# A minibinder on the strands and loops of a methyltransferase domain

The binder covered a mixed surface on its target, a methyltransferase type 11 domain-containing protein from Thermotogae. Strands and adjoining loops presented hydrophobic side chains and exposed backbone, with arginines among them. All structures and outcomes described here were computed, not measured.

Target sequence: MQRREWLERYRNDVLEQTCTGLEIDKSQLQDFILRMTGFLEESNIIADFGCHAQDFWPLLREMKLRVVGVSCSKAIKQTQGIRVMNIGFSDFNFLGIFEGFVASGILQNLHPELWSKTLLRIARSVKTSGVGLLVTGIGNEKESKKRCETLKKSGLPVVIGEYIDDDGNYNFRPLKSWYDQWLKNAGFYVLREEMIRDTVYSLIKK

Starting binder, 74 residues: MSEEEMKELVEYLRNRGLLENLKIFRIDDAVIIIPQKPPNDDDDDDDYSAFSVEIDSEEEYETLLEYLGVEEED

Co-folded model of the target and the binder:
């Protein structure tokens, strides 16, 4: 199988509702959302990319933030007076709209070739000095290299960090140094970061 | 948003050929204006950026929609 064929077979939209292959600790997510709101003011516009953090929409609305869900899925329910913009990533071309964002569980199903472009488009949509929360999977270097060799032996044109889980879903977990460089190249810097069982929670600023 | 500002916005969009294909998404008093990309597949350069404006009342919003010549998207 050629690399191009692999990319087409497991093509995912970054704004997909389904969050697979990532274990998110709700207590840790809540802590980081609360920290993010410390940088926000009433009437600020906040995007929830992928709508995987809906449990915290009531908190954001209580703070009188203007919250928009962003998803390509029509199955996302609008709740708490929060509307969902139904849009795919190919149509996502926003300039300086959001003071904050949450991108929880939208990157771990995305091919590495698309990470830089995805993060740059998210960054472009955020106002200068805007704040964000990224939650995604990070690959253990030893485990990722071993799995990559096993998959290559089976004839798959994978790179380090790619795998198909037991449910048949595509996953990608970058090495931490790759993740850090992609954030930096998109113009983000990290205010606070924690990792629990290979899930990273990064509070970032533009 | 004054009617003068609405006229300036319409002229801005008209001069860039964006006025004909807009989608509108509203969040409380913020109105996100989303120019539609042509159906062609050439996307090496994309000047069709979405942006937001603020409104002060329902009457302003309805006036804005009239100036833009659009119906609200859901």
């Amino acid at each position: 199988m050629q690399r191009r064929e692999w990319l087409e077979r497991y093509r995912n939209d970054v704004l997909e509702q389904t969050c697979t292959g990532l274990e998110i600790d709700k207590s840790q997510l809540q802590d980081f959302i609360l920290r993010m709101t410390g940088f926000l003011e009433e009437s600020n516009i906040i995007a929830d990319f992928g709508c995987h953090a809906q449990d915290f929409w009531p908190l954001l609305r209580e703070m009188k933030l203007r919250v928009v869900g962003v998803s390509c899925s029509k199955a996302i329910k609008q709740t708490q007076g929060i509307r969902v913009m139904n849009i795919g990533f190919s149509d996502f071309n926003f300039l300086g709209i959001f003071e904050g964002f949450v991108a929880s569980g939208i990157l771990q199903n995305l091919h590495p070739e698309l990470w830089s472009k995805t993060l740059l488009r998210i960054a472009r949509s955020v106002k200068t000095s805007g704040v964000g929360l990224l939650v995604t999977g990070i690959g253990n270097e030893k485990e990722s290299k071993k799995r990559c060799e096993t998959l290559k032996k089976s004839g798959l044109p994978v790179v380090i960090g790619e795998y198909i889980d037991d449910d048949g879903n595509y996953n990608f977990r970058p090495l931490k140094s790759w993740y850090d460089q992609w954030l930096k190249n998109a113009g983000f810097y990290v205010l606070r970061e924690e990792m629990i069982r290979d899930t990273v929670y990064s509070l970032i600023k533009k | 948003m004054s009617e003068e500002e609405m006229k300036e916005l319409v002229e801005y969009l008209r001069n860039r050929g964006l006025l004909e294909n807009l989608k509108i998404f509203r969040i409380d008093d913020a109105v996100i204006i989303i120019p539609q990309k042509p159906p062609n597949d050439d996307d090496d350069d994309d000047d069709y950026s979405a942006f937001s404006v603020e409104i002060d009342s329902e009457e302003e919003y309805e006036t804005l929609l009239e100036y833009l010549g659009v119906e609200e998207e859901d």

On the binder's first strand, F25 lay against target V68, R83, V84 and M85, and I27 against target R66 and V68. On its second, I32 met target I97. Binder A50, in a loop, paired its backbone with target N93 and L95. Binder D28, E54 and E72 formed salt bridges with target R61, R66 and R83, respectively.

Each step edited the best binder so far, called the reference, and was compared with it.

## The strands and their flanking loops

Step 1 introduced F25N/D28E/I32V/E73Q, and the predicted result was a large loss of binding. The variant could not be placed reliably on the target. F25N removed the ring covering target V68 and M85, while I32V shortened the side chain meeting target I97. Lost hydrophobic contact was a plausible cause, although no edit was tested alone.

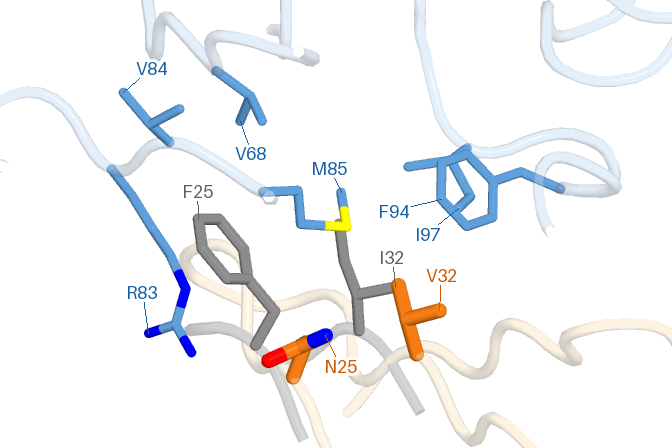
Binder edits F25N/I32V near target V68, M85 and I97, with old side chains gray, new ones orange and target residues blue. In every panel, a dashed line is a polar contact in that particular model; the discussion ignores those that don't recur across predictions.

Step 2 concerned D28H/D46T/Y48G/E54K: predicted binding worsened greatly, and no dependable pose emerged. Binder D46 and Y48 had made little contact, but D28 and E54 had paired with target R61 and R66. Removing both acids, and putting lysine near an arginine, probably spoiled the charge match.

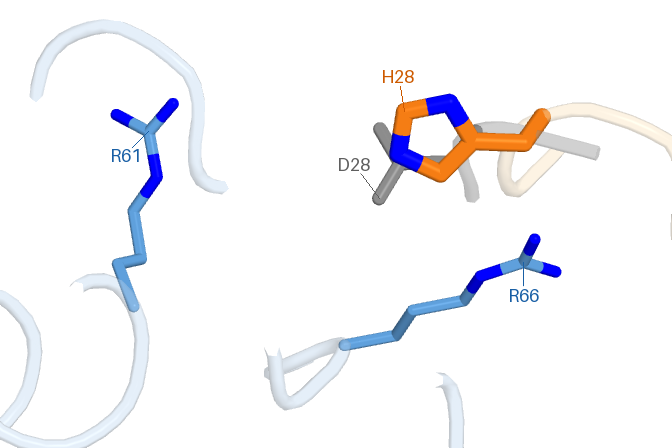
Binder edit D28H beside target R61 and R66.

The I27Y/A30W mutant of step 3 was expected to bind far less avidly than the reference. Binder I27 had rested on target R66 and V68, and A30 had grazed target I45 and R66. The rings may have been too bulky together, but the modelled complex was too uncertain to show this.

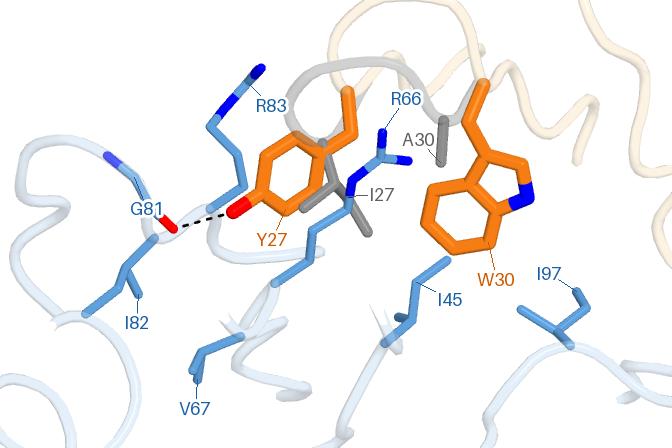
Binder edits I27Y/A30W near target I45, R66 and R83.

When the binder took on D29Q/A50V in step 4, computed binding fell sharply, leaving no trustworthy pose. Binder D29 had only brushed target R66, whereas A50 had touched target F94 and hydrogen-bonded to N93 and L95. Valine branches close to the backbone and might have disturbed that pairing.

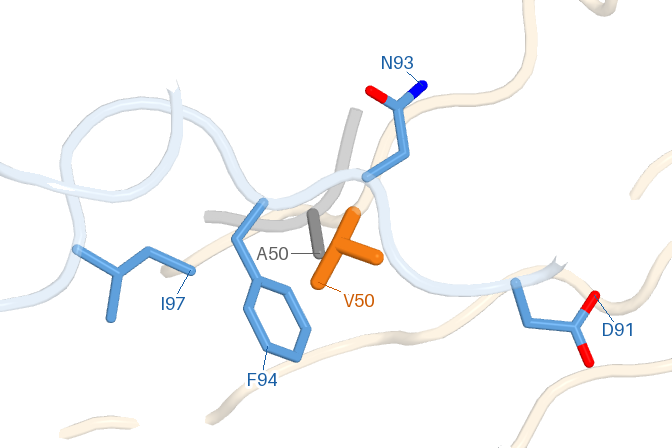
Binder edit A50V near target N93, F94 and I97.

For I27L/F51L/S52A/E72W, in step 5, the prediction was much worse binding, with the binder's position unresolved. E72W removed the charge paired with target R83, and I27L reshaped a side chain lying on target R66 and V68. Either could have mattered; binder F51 and S52 had scarcely reached target I97.

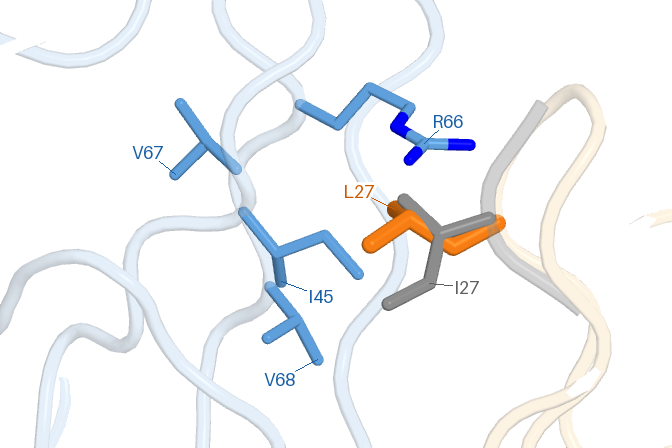
Binder edit I27L near target I45, R66 and V68.

The K23R/R26N mutant of step 6 was expected to bind more avidly than the reference. Binder K23 had lacked a steady partner, but R23 hydrogen-bonded to the backbone of target N86, plausibly helped by arginine's reach. Binder N26 only grazed target R83, where R26 had made a backbone hydrogen bond.

Elsewhere, binder I27 gained contact with target R83, A30 with target I45, and D28 a backbone hydrogen bond to target R66. Binder F25 lost target V68 and V84, and I34 lost target M85. The benefit could therefore have come from a broader resettling. Both edits were carried into the new reference.

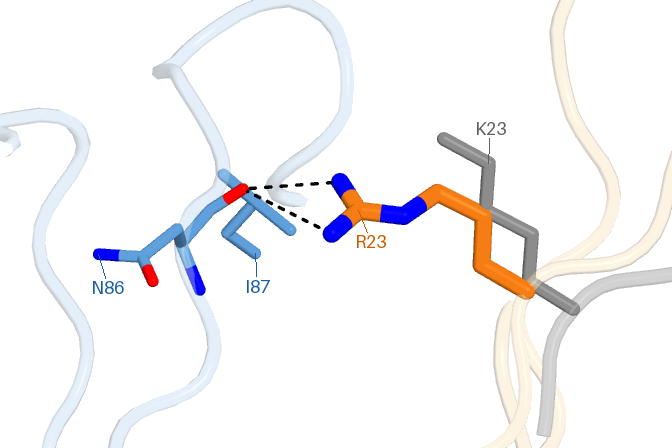
Binder edit K23R beside target N86 and I87.

## The acidic loop and the neighbouring strands

Step 7 brought D29Q/D45Y/A50Q/E54Y, resulting in a large predicted loss. Binder Q50 kept its backbone pairing and added hydrogen bonds to the backbone of target D91, N93 and F94, while Q29 remained marginal. However, binder Y45 lost the backbone hydrogen bond from D45 to target N93, and Y54 merely leaned on target R66 where E54 had formed a salt bridge. The added bonds apparently could not compensate.

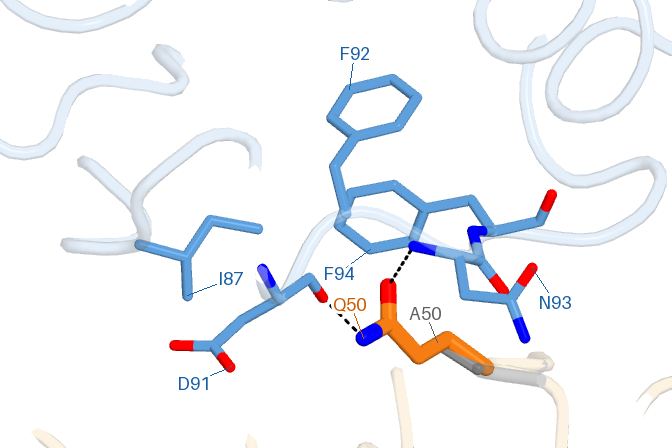
Binder edit A50Q near target D91, N93 and F94.

Step 8 examined I27D/A30Y/S49D/E54Y: modelled binding worsened severely, with no reliable placement. I27D put a charge where isoleucine had met target V68, and S49D put another beside target L95. Burying carboxylates is costly, but extra bulk near target I45 or loss of the salt bridge to target R66 could also have contributed.

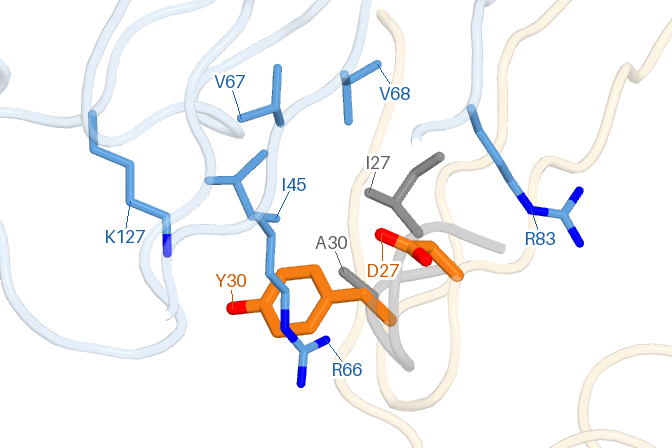
Binder edits I27D/A30Y near target I45, R66, V68 and R83.

The F25Y/D28E mutant of step 9 was predicted to bind about as well as the reference, and was not kept. Binder Y25 stayed on target M85 and added a hydrogen bond to the backbone of N86, while binder E28 preserved the contacts with target R61 and R66. This tolerance suggested that D28E had not been the main problem in step 1.

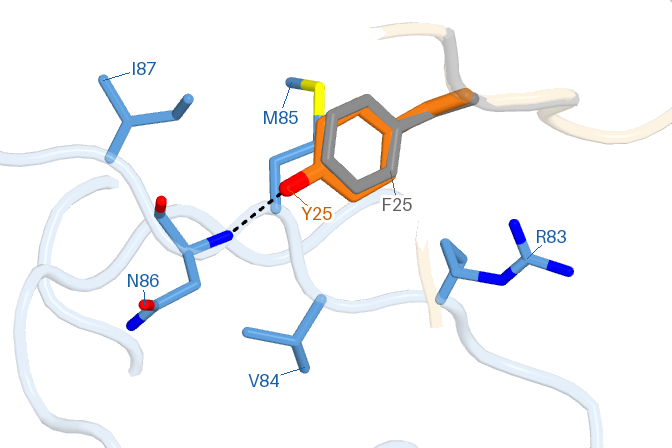
Binder edit F25Y near target M85, N86 and I87.

Giving the binder I32L/K37A/S49H/S52W in step 10 produced a steep drop in computed binding. Binder L32 kept target M85 and F94 but lost I97. Binder W52 spread from target I97 onto I45, R66 and V68, while binder D28 lost its hold on target R66, and A30 on target I45. The tryptophan may have displaced its neighbours. Binder H49 added contact with target N93, and K37A removed only glancing contacts.

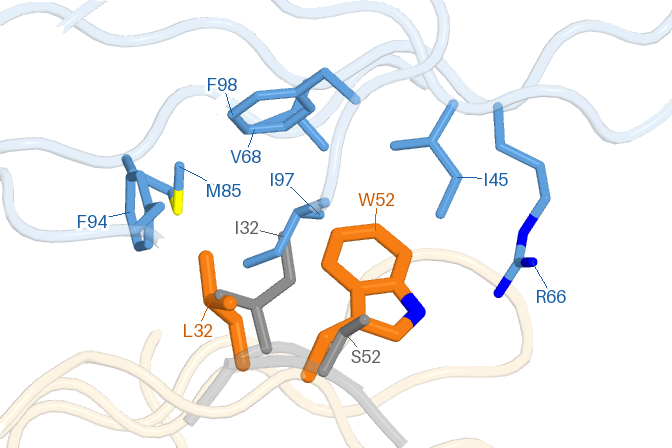
Binder edits I32L/S52W among target I45, R66, V68, F94 and I97.

With Q36H/D43L/D45E/S49A, in step 11, predicted binding improved. Binder E45 retained the backbone hydrogen bond to target N93, settled against that residue, and formed salt bridges with target R121 and R124. Glutamate's extra methylene probably brought these helical arginines within reach. Binder A49 touched target N93 as well as L95, whereas H36 and L43 had no steady partners. The contacts pointed to D45E and S49A without isolating either, and all four edits entered the new reference.

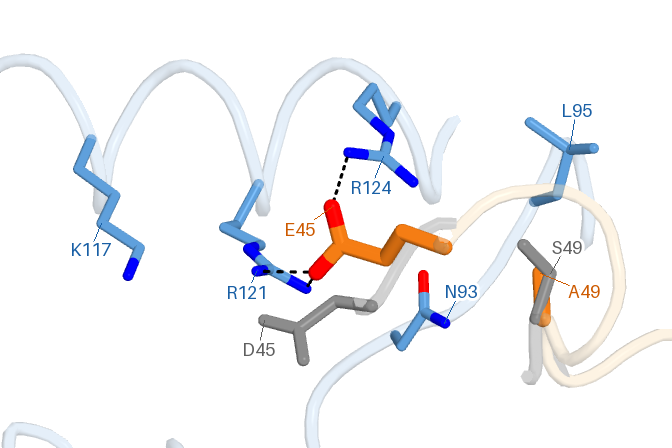
Binder edits D45E/S49A near target N93, L95, R121 and R124.

## The hydrophobic patch and its charged rim

The D29G/S52K/I55V/D74N mutant of step 12 was expected to bind much as the reference did, and was set aside. Binder K52 kept target I97 and added I45, but approached the like charges of target R66 and K127. Binder E45 also lost its salt bridge to target R124. Gains and costs may have cancelled; the other edited positions made little or no contact.

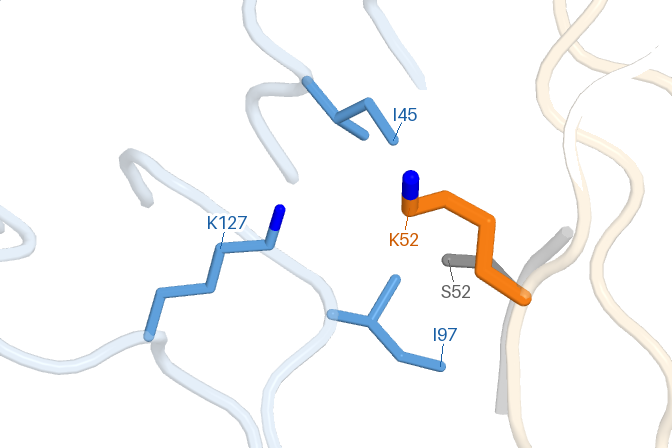
Binder edit S52K near target I45, I97 and K127.

Once the binder received A30Y/I32W/E45H/E54H in step 13, the result was a large predicted loss. The rings broadened contact, binder Y30 adding target R66 and W32 adding target I45, V68 and F98. Yet binder H45 lacked the salt bridges to target R121 and R124, and H54 lost target R66 altogether. More packing, even with a new salt bridge from binder D29 to target R66, seemed a poor exchange for those acids.

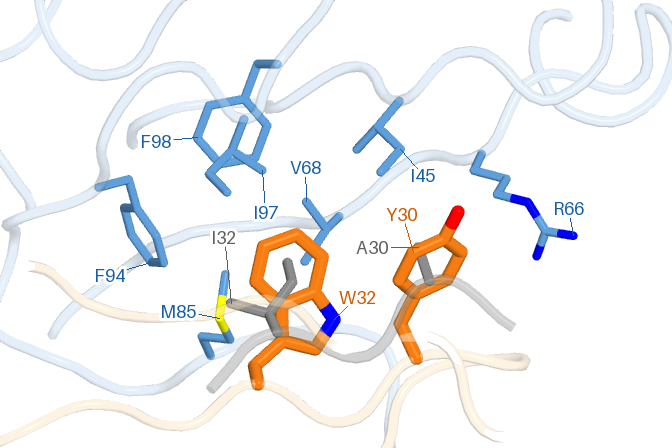
Binder edits I32W/A30Y among target I45, R66, V68, F94 and F98.

Step 14 tested I27L/D28Y/I32K/A50V: computed binding was far worse, and no credible pose was found. Binder I32 had sat among target M85, F94 and I97, an unlikely home for lysine's charge. The other edits also altered contacting residues, and I27L and A50V had each appeared in earlier losses, so the cause remained open.

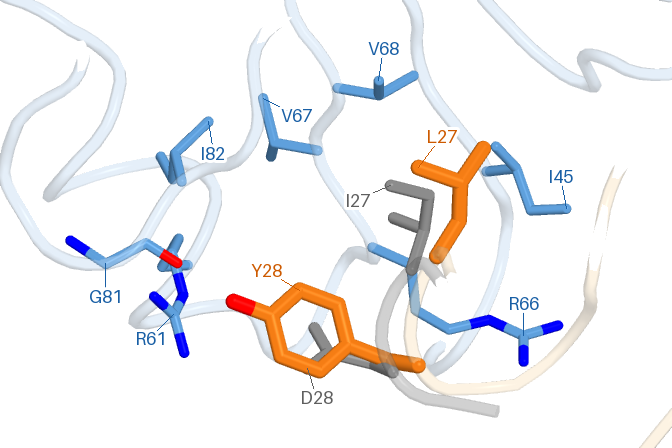
Binder edits D28Y/I27L, laid onto the earlier design's pose, near target R61, R66 and V68.

The D28Y/Y48Q/A49V/F51I mutant of step 15 was predicted to bind far less avidly than the reference. Binder D28 had held target R66, and A49 had fitted against target N93 and L95; binder Y48 and F51 had been peripheral. Larger side chains at the close contacts might have interfered, but the pose was too uncertain to tell.

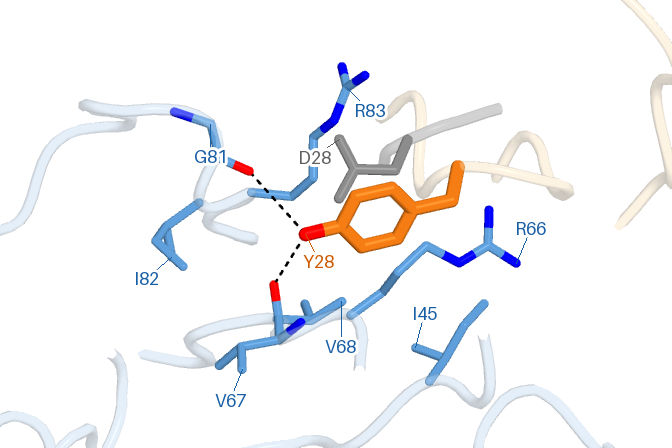
Binder edit D28Y near target R66, V68 and R83.

Adding R23Y/I32F/Y48S/E54W in step 16 led to a large loss of modelled binding, without a well-defined complex. The edits removed the arginine that had bonded to target N86 and the acid paired with target R66, and enlarged the side chain facing target M85, F94 and I97. Any of these could have been responsible.

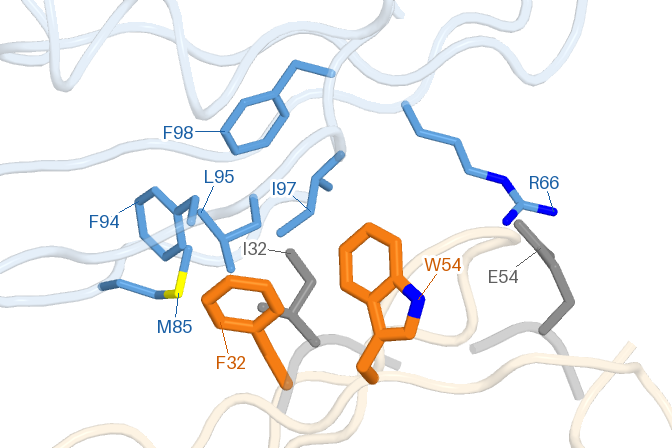
Binder edits I32F/E54W near target R66, M85, F94 and I97.

## The interface as a whole

The best design was the reference established in step 11. It carried K23R/R26N/Q36H/D43L/D45E/S49A and was predicted to bind far better than the start, with a confidently modelled interface. In that model, binder N26 made a backbone hydrogen bond to target R83, and binder D46 joined E45 in pairing with target R124.

Final binder: MSEEEMKELVEYLRNRGLLENLRIFNIDDAVIIIPHKPPNDDLDEDDYAAFSVEIDSEEEYETLLEYLGVEEED

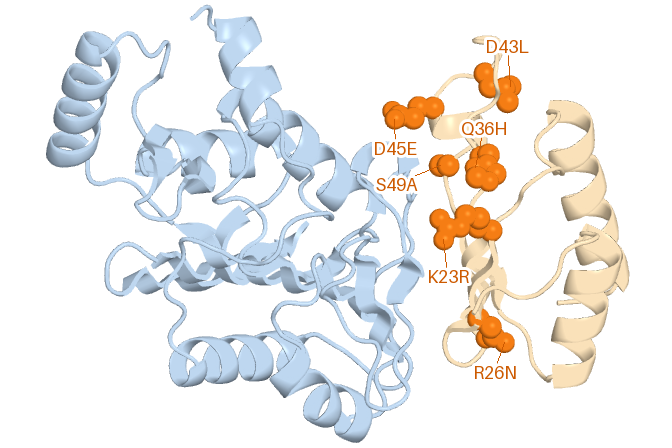
The whole final complex, with the target pale blue, the binder pale orange and side chains that differ from the start as orange spheres.

The predictions favored a hydrophobic centre of moderate bulk: binder I27 against target V68, I32 against target M85, F94 and I97, and phenylalanine or tyrosine at binder position 25 over target M85. Small side chains at binder A30, A49 and A50 completed the fit, the last pairing its backbone with target N93 and L95.

Around that centre, they favored acids facing arginines: binder E45 for target R121 and R124, E54 for target R66, and E72 for target R83. Either acid appeared acceptable at binder position 28, and arginine at binder position 23 supplied a hydrogen bond to the backbone of target N86.

They disfavored variants that put charge at binder positions 27 or 32, replaced E54, or enlarged A30 or A50, even when new contacts appeared. Because the edits always came in groups, these preferences for individual positions remained inferences.